Researcher: The binder covers a surface of exposed hydrophobic side chains, edged by polar loops, on the lectin domain of human C-type lectin domain family 1 member A.

The target is: HGDNCYQFYKDSKSWEDCKYFCLSENSTMLKINKQEDLEFAASQSYSEFFYSYWTGLLRPDSGKAWLWMDGTPFTSELFHIIIDVTSPRSRDCVAILNGMIFSKDCKELKRCVCE

The starting minibinder is: QSISPERYREIADEVLKMARRVAAKARRKGRKATDKEMERAVKRFAKKKGFNPVETGVLIAKGEDFMKRQ

A model of the two together, with the target as the first chain:
């Protein structure tokens, strides 16, 4: 989409495994830089009702800033992150589901998207 | 836009109760609940409760969690 090609995969993996999988495909995890990226990722997340996708956004623990894998900071101007409060955890990873953005335990199994 | 921690937990508890009922019905028939059965239940629940988009998102997310552990 745009100048980037996104590849969506149906196998579910932990966040870390999605990272290594994308690297093995000469790719990186999804980074949402602008509104168009968000809209495209959201449109793909509607296609199957109960299937979320990991993004490249995470934080080391609840007291730290959200950073993309390339070290650039997240800005709340693009989207709001809904914190899943039912899962205690130190490391927080971000996934997209039906156009909504959630922080989840990085060990949960979710689909990968590589770019 | 945002949702309080208390409201998040409340919705999570409610959806788990609903999901367990759907799963129990399927289990009496010797199978797991299908994605479509749960999707219908989630949509009906959101409509009945009048959930806004954020609350509906939480409902769907907890439904996903349940379906993966079923």
């Amino acid at each position: 989409h745009g100048d980037n090609c996104y590849q969506f995969y149906k196998d579910s993996k932990s966040w870390e495994d999605c990272k290594y999988f994308c690297l093995s495909e000469n790719s990186t995890m999804l980074k949402i830089n602008k509104q168009e990226d968000l809209e495209f990722a959201a449109s793909q997340s509607y296609s199957e009702f109960f299937y979320s996708y990991w993004t490249g956004l995470l934080r080391p623990d609840s007291g730290k800033a959200w950073l993309w894998m390339d070290g650039t900071p997240f800005t709340s101007e693009l989207f709001h992150i809904i914190i899943d409060v039912t899962s205690p955890r130190s490391r927080d990873c971000v996934a997209i589901l039906n156009g909504m953005i959630f922080s989840k335990d990085c060990k949960e199994l979710k689909r990968c998207v590589c770019e | 836009q945002s949702i309080s921690p208390e409201r998040y937990r409340e919705i999570a508890d409610e959806v788990l109760k609903m999901a367990r009922r759907v799963a129990a019905k399927a289990r009496r028939k010797g199978r797991k609940a299908t994605d479509k059965e749960m999707e219908r239940a989630v949509k009906r629940f959101a409509k009945k409760k009048g959930f806004n988009p954020v609350e509906t998102g939480v409902l769907i997310a907890k439904g996903e969690d349940f379906m993966k552990r079923q």

Modeller: Structures and outcomes here are computed, not measured, with each effect drawn from comparing predicted interfaces. Binder helix 1 lies along target I82 to T86, helix 2 meets target F49 to Y51, and helix 3 crosses target L97 and F102.

Researcher: The first candidate is N52P+P53K. Binder N52 has no stable contact, and P53 grazes target M100. What happens?

Modeller: It ranks about level, so the start remains the parent, the design each candidate builds on. The lysine rests against target M100 without evident benefit.

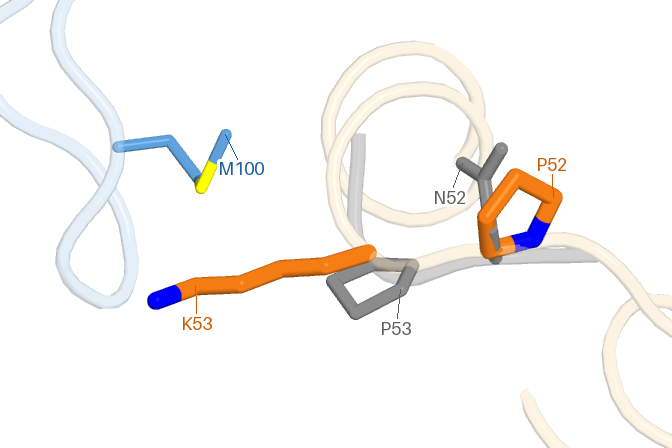
N52P+P53K near target M100, with old side chains gray, new ones orange and target residues blue. Each close-up shows one of several predicted models, with close polar atoms joined by dashes; the discussion ignores those that don't recur across predictions.

Researcher: And R9A+E64D? Binder R9 hydrogen-bonds to the target's V85 backbone, while E64 bonds to target S52 and pairs with K110.

Modeller: This is expected to hurt. Those hydrogen bonds and the salt bridge disappear. Alanine has no donor in its side chain, and aspartate is probably too short.

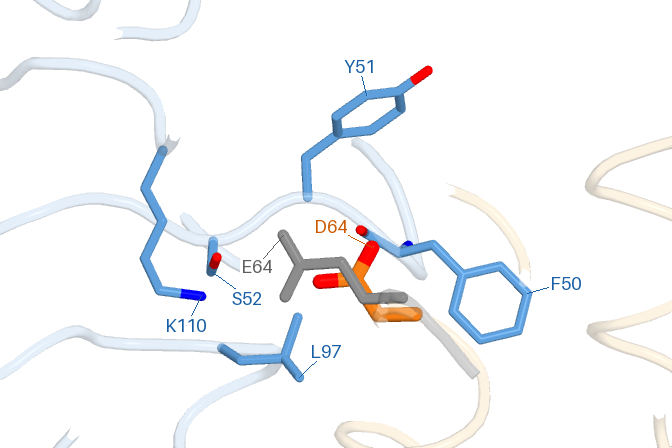
E64D with target F50, S52 and K110.

Researcher: What about Q1Y+P5A? Binder Q1 brushes target H80, and P5 sits against target V85.

Modeller: It ranks lower. Both contacts persist, so they don't explain the drop.

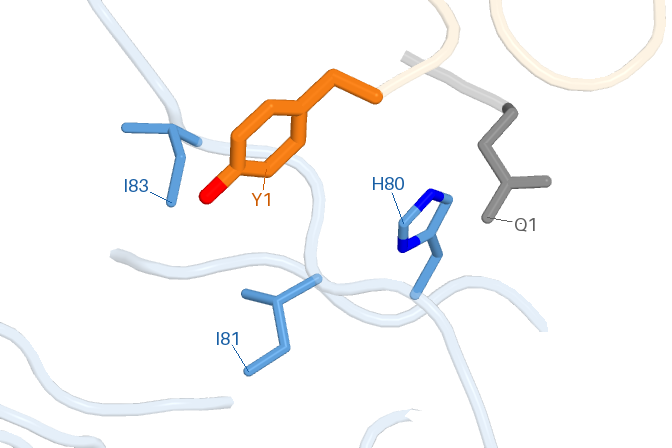
Q1Y near target H80, with the old binder laid onto the new pose.

Researcher: Consider Q1N+A12G+M38K+E39Q. The old residues respectively skim target H80 and T86 and lean on F50 and F49.

Modeller: It is far less likely to bind, by the model, and has no reliable placement. A charge beside target F50, or a helix-loosening glycine, could contribute.

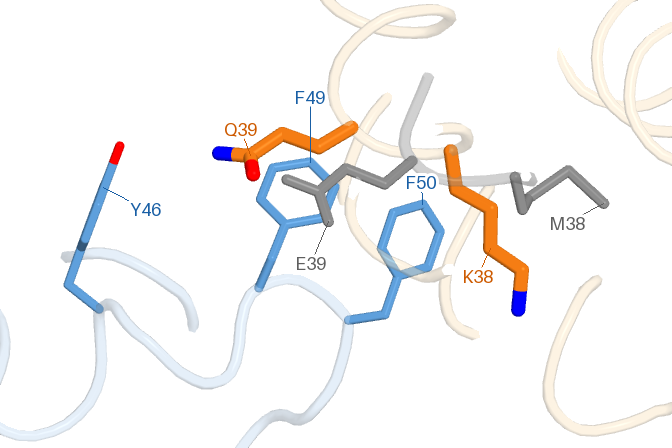
M38K+E39Q with target F49 and F50.

Researcher: How does P5M+V54L fare? Binder P5 contacts target V85, and V54 contacts target I82.

Modeller: It is computed to be strongly unfavorable. Methionine stays on target V85, while leucine meets M100 instead of I82. The added bulk may fit poorly at either position.

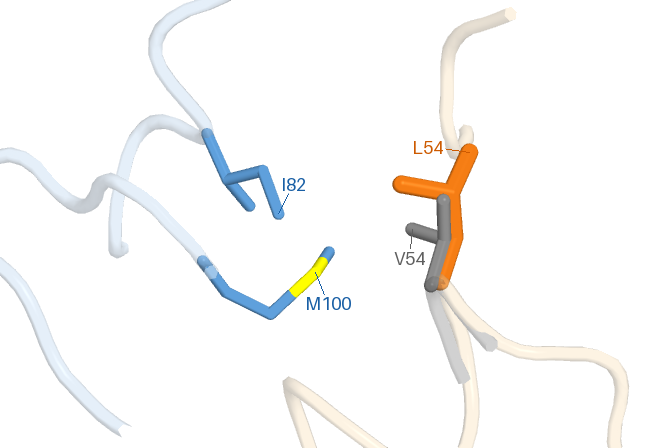
V54L with target I82 and M100.

Researcher: And I3M+E39D? Binder I3 just reaches target I82, and E39 lies against target F49.

Modeller: The pair ranks lower. Methionine makes no lasting contact. Aspartate still meets target F49, but binder V42 and I60 lose that ring, suggesting looser packing around it.

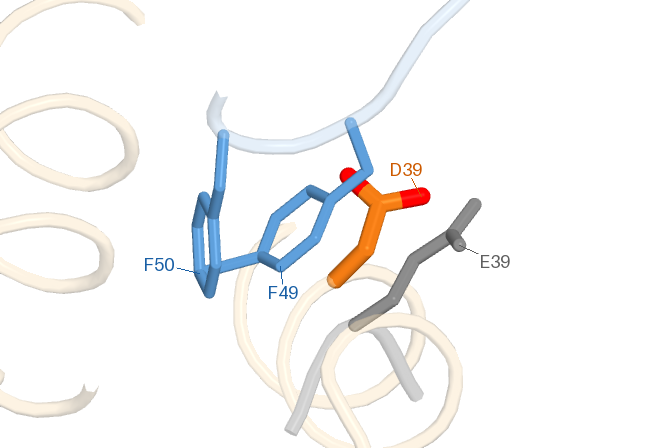
E39D beside target F49 and F50.

Researcher: What of R9V+M38F? Binder R9 bonds to the backbone of target V85, and M38 covers target F50.

Modeller: These replacements are expected to hurt. Phenylalanine keeps the F50 contact, but valine only grazes target V85 and T86. The missing hydrogen bond may matter, as with R9A, though neither replacement appears alone.

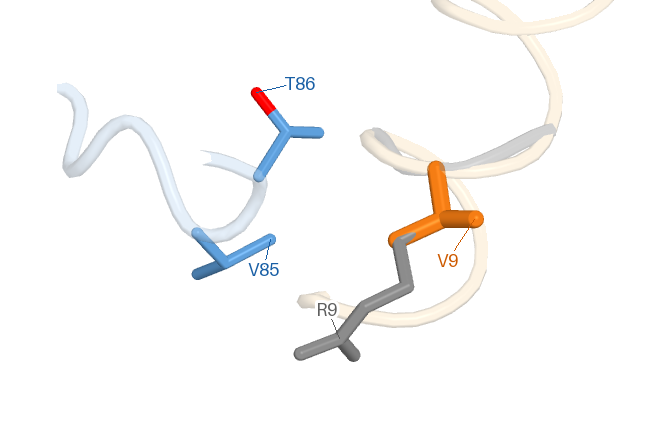
R9V with target V85 and T86.

Researcher: Take P5V+Y8I. Binder P5 meets target V85, while Y8 spans target I82, D84, V85 and T86.

Modeller: That ranks far lower. Valine loses steady contact, isoleucine only skims the loop, and binder K62 loses its bond to target T86. The broad tyrosine ring likely helps seat this loop.

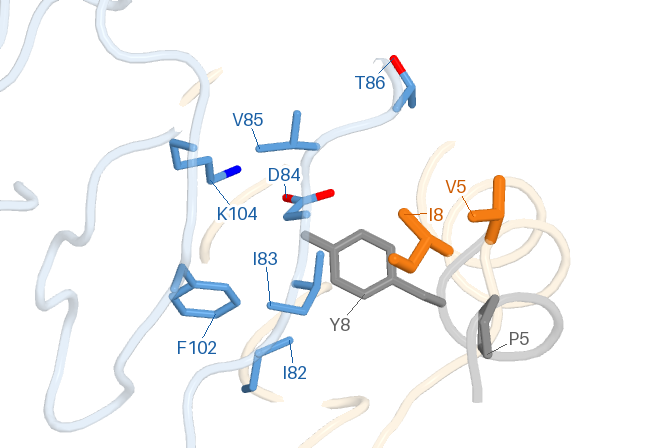
P5V+Y8I along target I82 to T86.

Researcher: What about R9Q+V58A+I60V+K68F? Binder R9 and K68 bond to the target backbone at V85 and L109. Binder V58 brushes target F102, and I60 meets target F49, F50 and L97.

Modeller: By the model, binding is much less likely, and no dependable arrangement emerges. Altering backbone bonds at both edges may be responsible, but the replacements can't be separated.

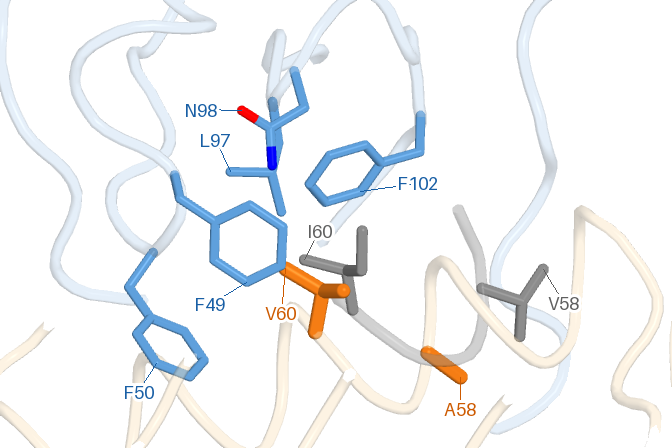
V58A+I60V with target F49, F50, L97 and F102.

Researcher: And G57A+I60V+A61M+G63A? Binder G57 grazes target M100 and F102, and G63 grazes target F50. Binder I60 meets target F49, F50 and L97, and A61 meets target F102.

Modeller: This is expected to help, and becomes the parent. The alanines settle onto the residues the glycines only grazed, valine keeps isoleucine's partners, and methionine extends across target S52, L97, F102 and K104. Fuller hydrophobic packing and a steadier helix are plausible reasons, with no single replacement isolated.

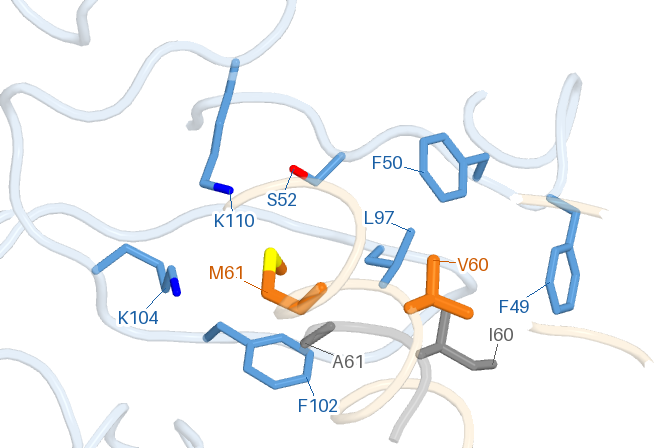
I60V+A61M with target F49, F50, L97 and F102.

Researcher: On that parent, what does E39R+A63S do? Binder E39 touches target F49 and F50, near the like-charged E48, and A63 touches target F50.

Modeller: It is computed to be unfavorable, despite removing that repulsion. Arginine keeps only target F49, which binder K43 loses. Serine stays on target F50, where its hydroxyl may suit the ring poorly.

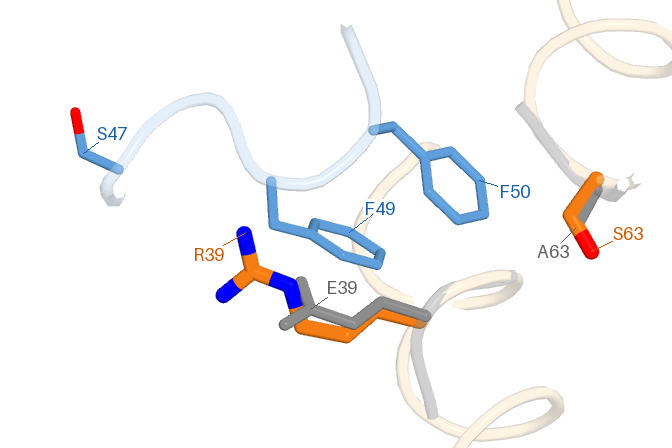
E39R+A63S near target F49 and F50, with the old binder laid onto the new pose.

Researcher: Next is Y8R+K62R+A63G+E64G. Binder Y8 and K62 engage target D84 and T86, A63 meets target F50, and E64 bonds to target S52 and K110.

Modeller: It ranks much lower, with no trustworthy pose. Losing the ring and the carboxylate while adding helix glycines probably removes several supports together.

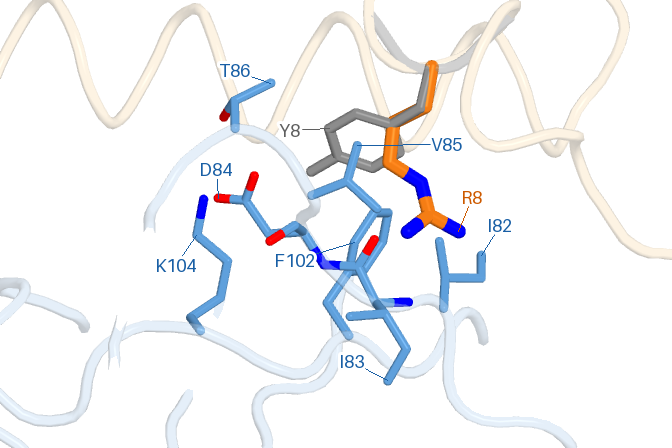
Y8R near target I82 to T86, with the variant laid onto the parent's pose.

Researcher: And D35E+E64D? Binder D35 hydrogen-bonds to target Y51, and E64 links to target S52 and K110.

Modeller: That is expected to hurt badly. Binder E35 keeps the Y51 bond, but D64 again loses both polar partners. With charge unchanged, reach looks like the problem.

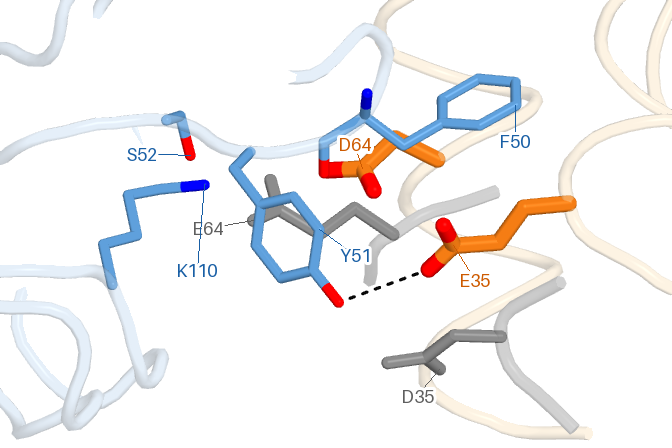
D35E+E64D with target Y51, S52 and K110.

Researcher: How about S2H+M61L? Binder S2 rests on target H80, and M61 on target S52, L97, F102 and K104.

Modeller: The pair is computed to be favorable and is carried forward. Histidine adds a hydrogen bond to target H80, while leucine gives up S52 and keeps the rest. The new bond, a more compact hydrophobic fit, or both could explain it.

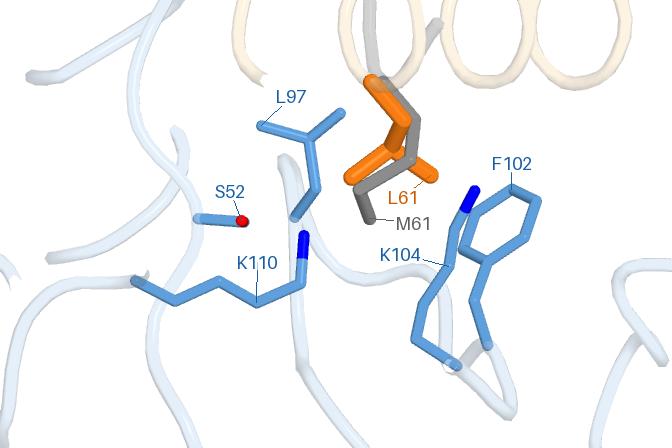
M61L with target L97, F102 and K104.

Researcher: From there, Q1N+E39F+V54I+L61Q? Binder Q1 skims target H80, I82 and M100. Binder E39 meets target F49 and F50, V54 meets target M100, and L61 covers target L97, F102 and K104.

Modeller: It ranks far below the parent, despite new hydrogen bonds to target H80 and K104. Glutamine loses target L97, phenylalanine misses F50, and isoleucine makes only glancing contact. Polar bonds apparently don't repay the lost packing.

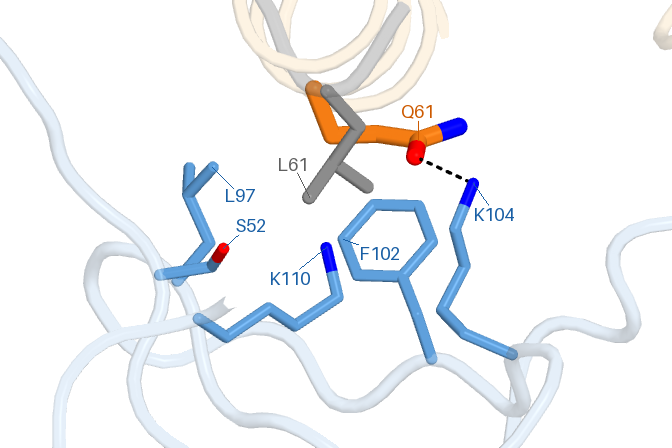
L61Q with target L97, F102 and K104.

Researcher: What about V60T+A63E+E64Q+D65E? Binder V60 and A63 share target F50, E64 bonds to target S52 and K110, and D65 sits near target E108.

Modeller: The model makes binding far less likely. Glutamine bonds to the target's F50 backbone but loses S52 and K110, while threonine loses F49. Binder E65 gains a salt bridge to target K104, probably outweighed by those losses and by added polarity beside the aromatic rings.

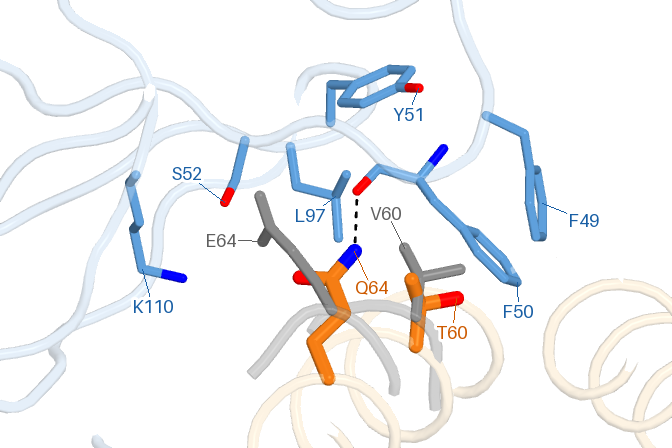
V60T+E64Q with target F49, F50, S52 and K110.

Researcher: And Y8F+K43R? Binder Y8 lies on the target's I82 to T86 loop and F102, and hydrogen-bonds to target K104. Binder K43 touches target F49.

Modeller: This is computed to be very unfavorable. Arginine retains target F49, and phenylalanine retains the loop but loses F102 and the K104 bond. The tyrosine hydroxyl likely matters, though K43R may contribute.

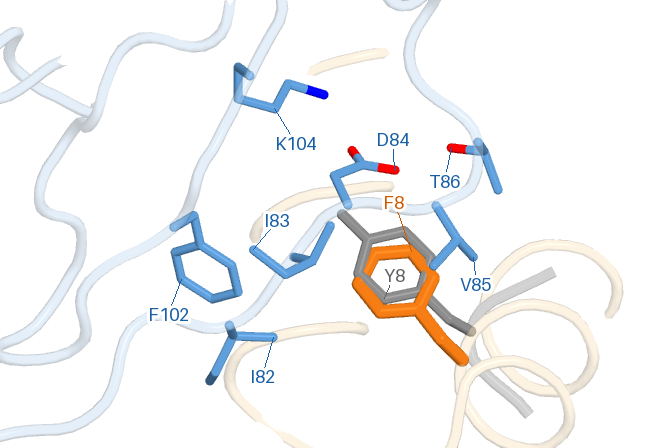
Y8F with target D84, F102 and K104.

Researcher: Which design ranks highest overall?

Modeller: The one carrying S2H+G57A+I60V+A61L+G63A, which ranks far above the start and has a confidently predicted interface.

Its sequence is: QHISPERYREIADEVLKMARRVAAKARRKGRKATDKEMERAVKRFAKKKGFNPVETAVLVLKAEDFMKRQ

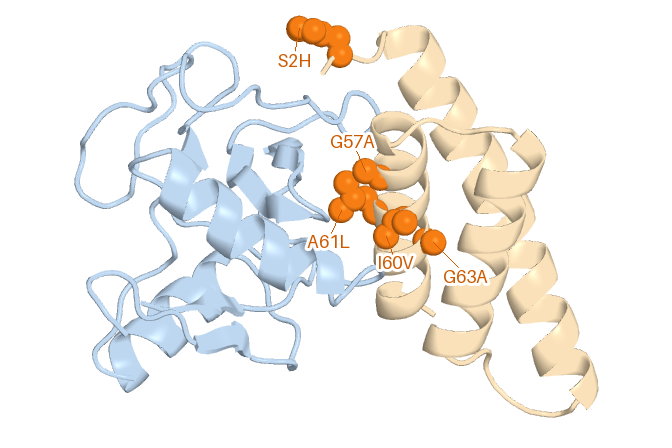
The final complex, target pale blue and binder pale orange, with side chains that differ from the start as orange spheres.

Researcher: So what does this target want from a binder?

Modeller: The predictions favor a nonpolar face on helix 3, with alanine at 57 and 63, valine at 60 and leucine at 61, covering target F49, F50, L97, M100 and F102. Binder M38 and E39 flank the F49 and F50 rings, and D35 bonds to target Y51.

Around that core, they favor tyrosine at 8 for the target's I82 to T86 loop and K104, glutamate at 64 to reach target S52 and K110, and histidine at 2 beside target H80, with binder P5 and R9 kept against target V85.

Because the replacements come in groups, individual roles remain inferences. Still, the predictions argue against shortening or neutralizing binder E64, removing the ring or hydroxyl of Y8, enlarging V54, or putting polar side chains at 60, 61 or 63.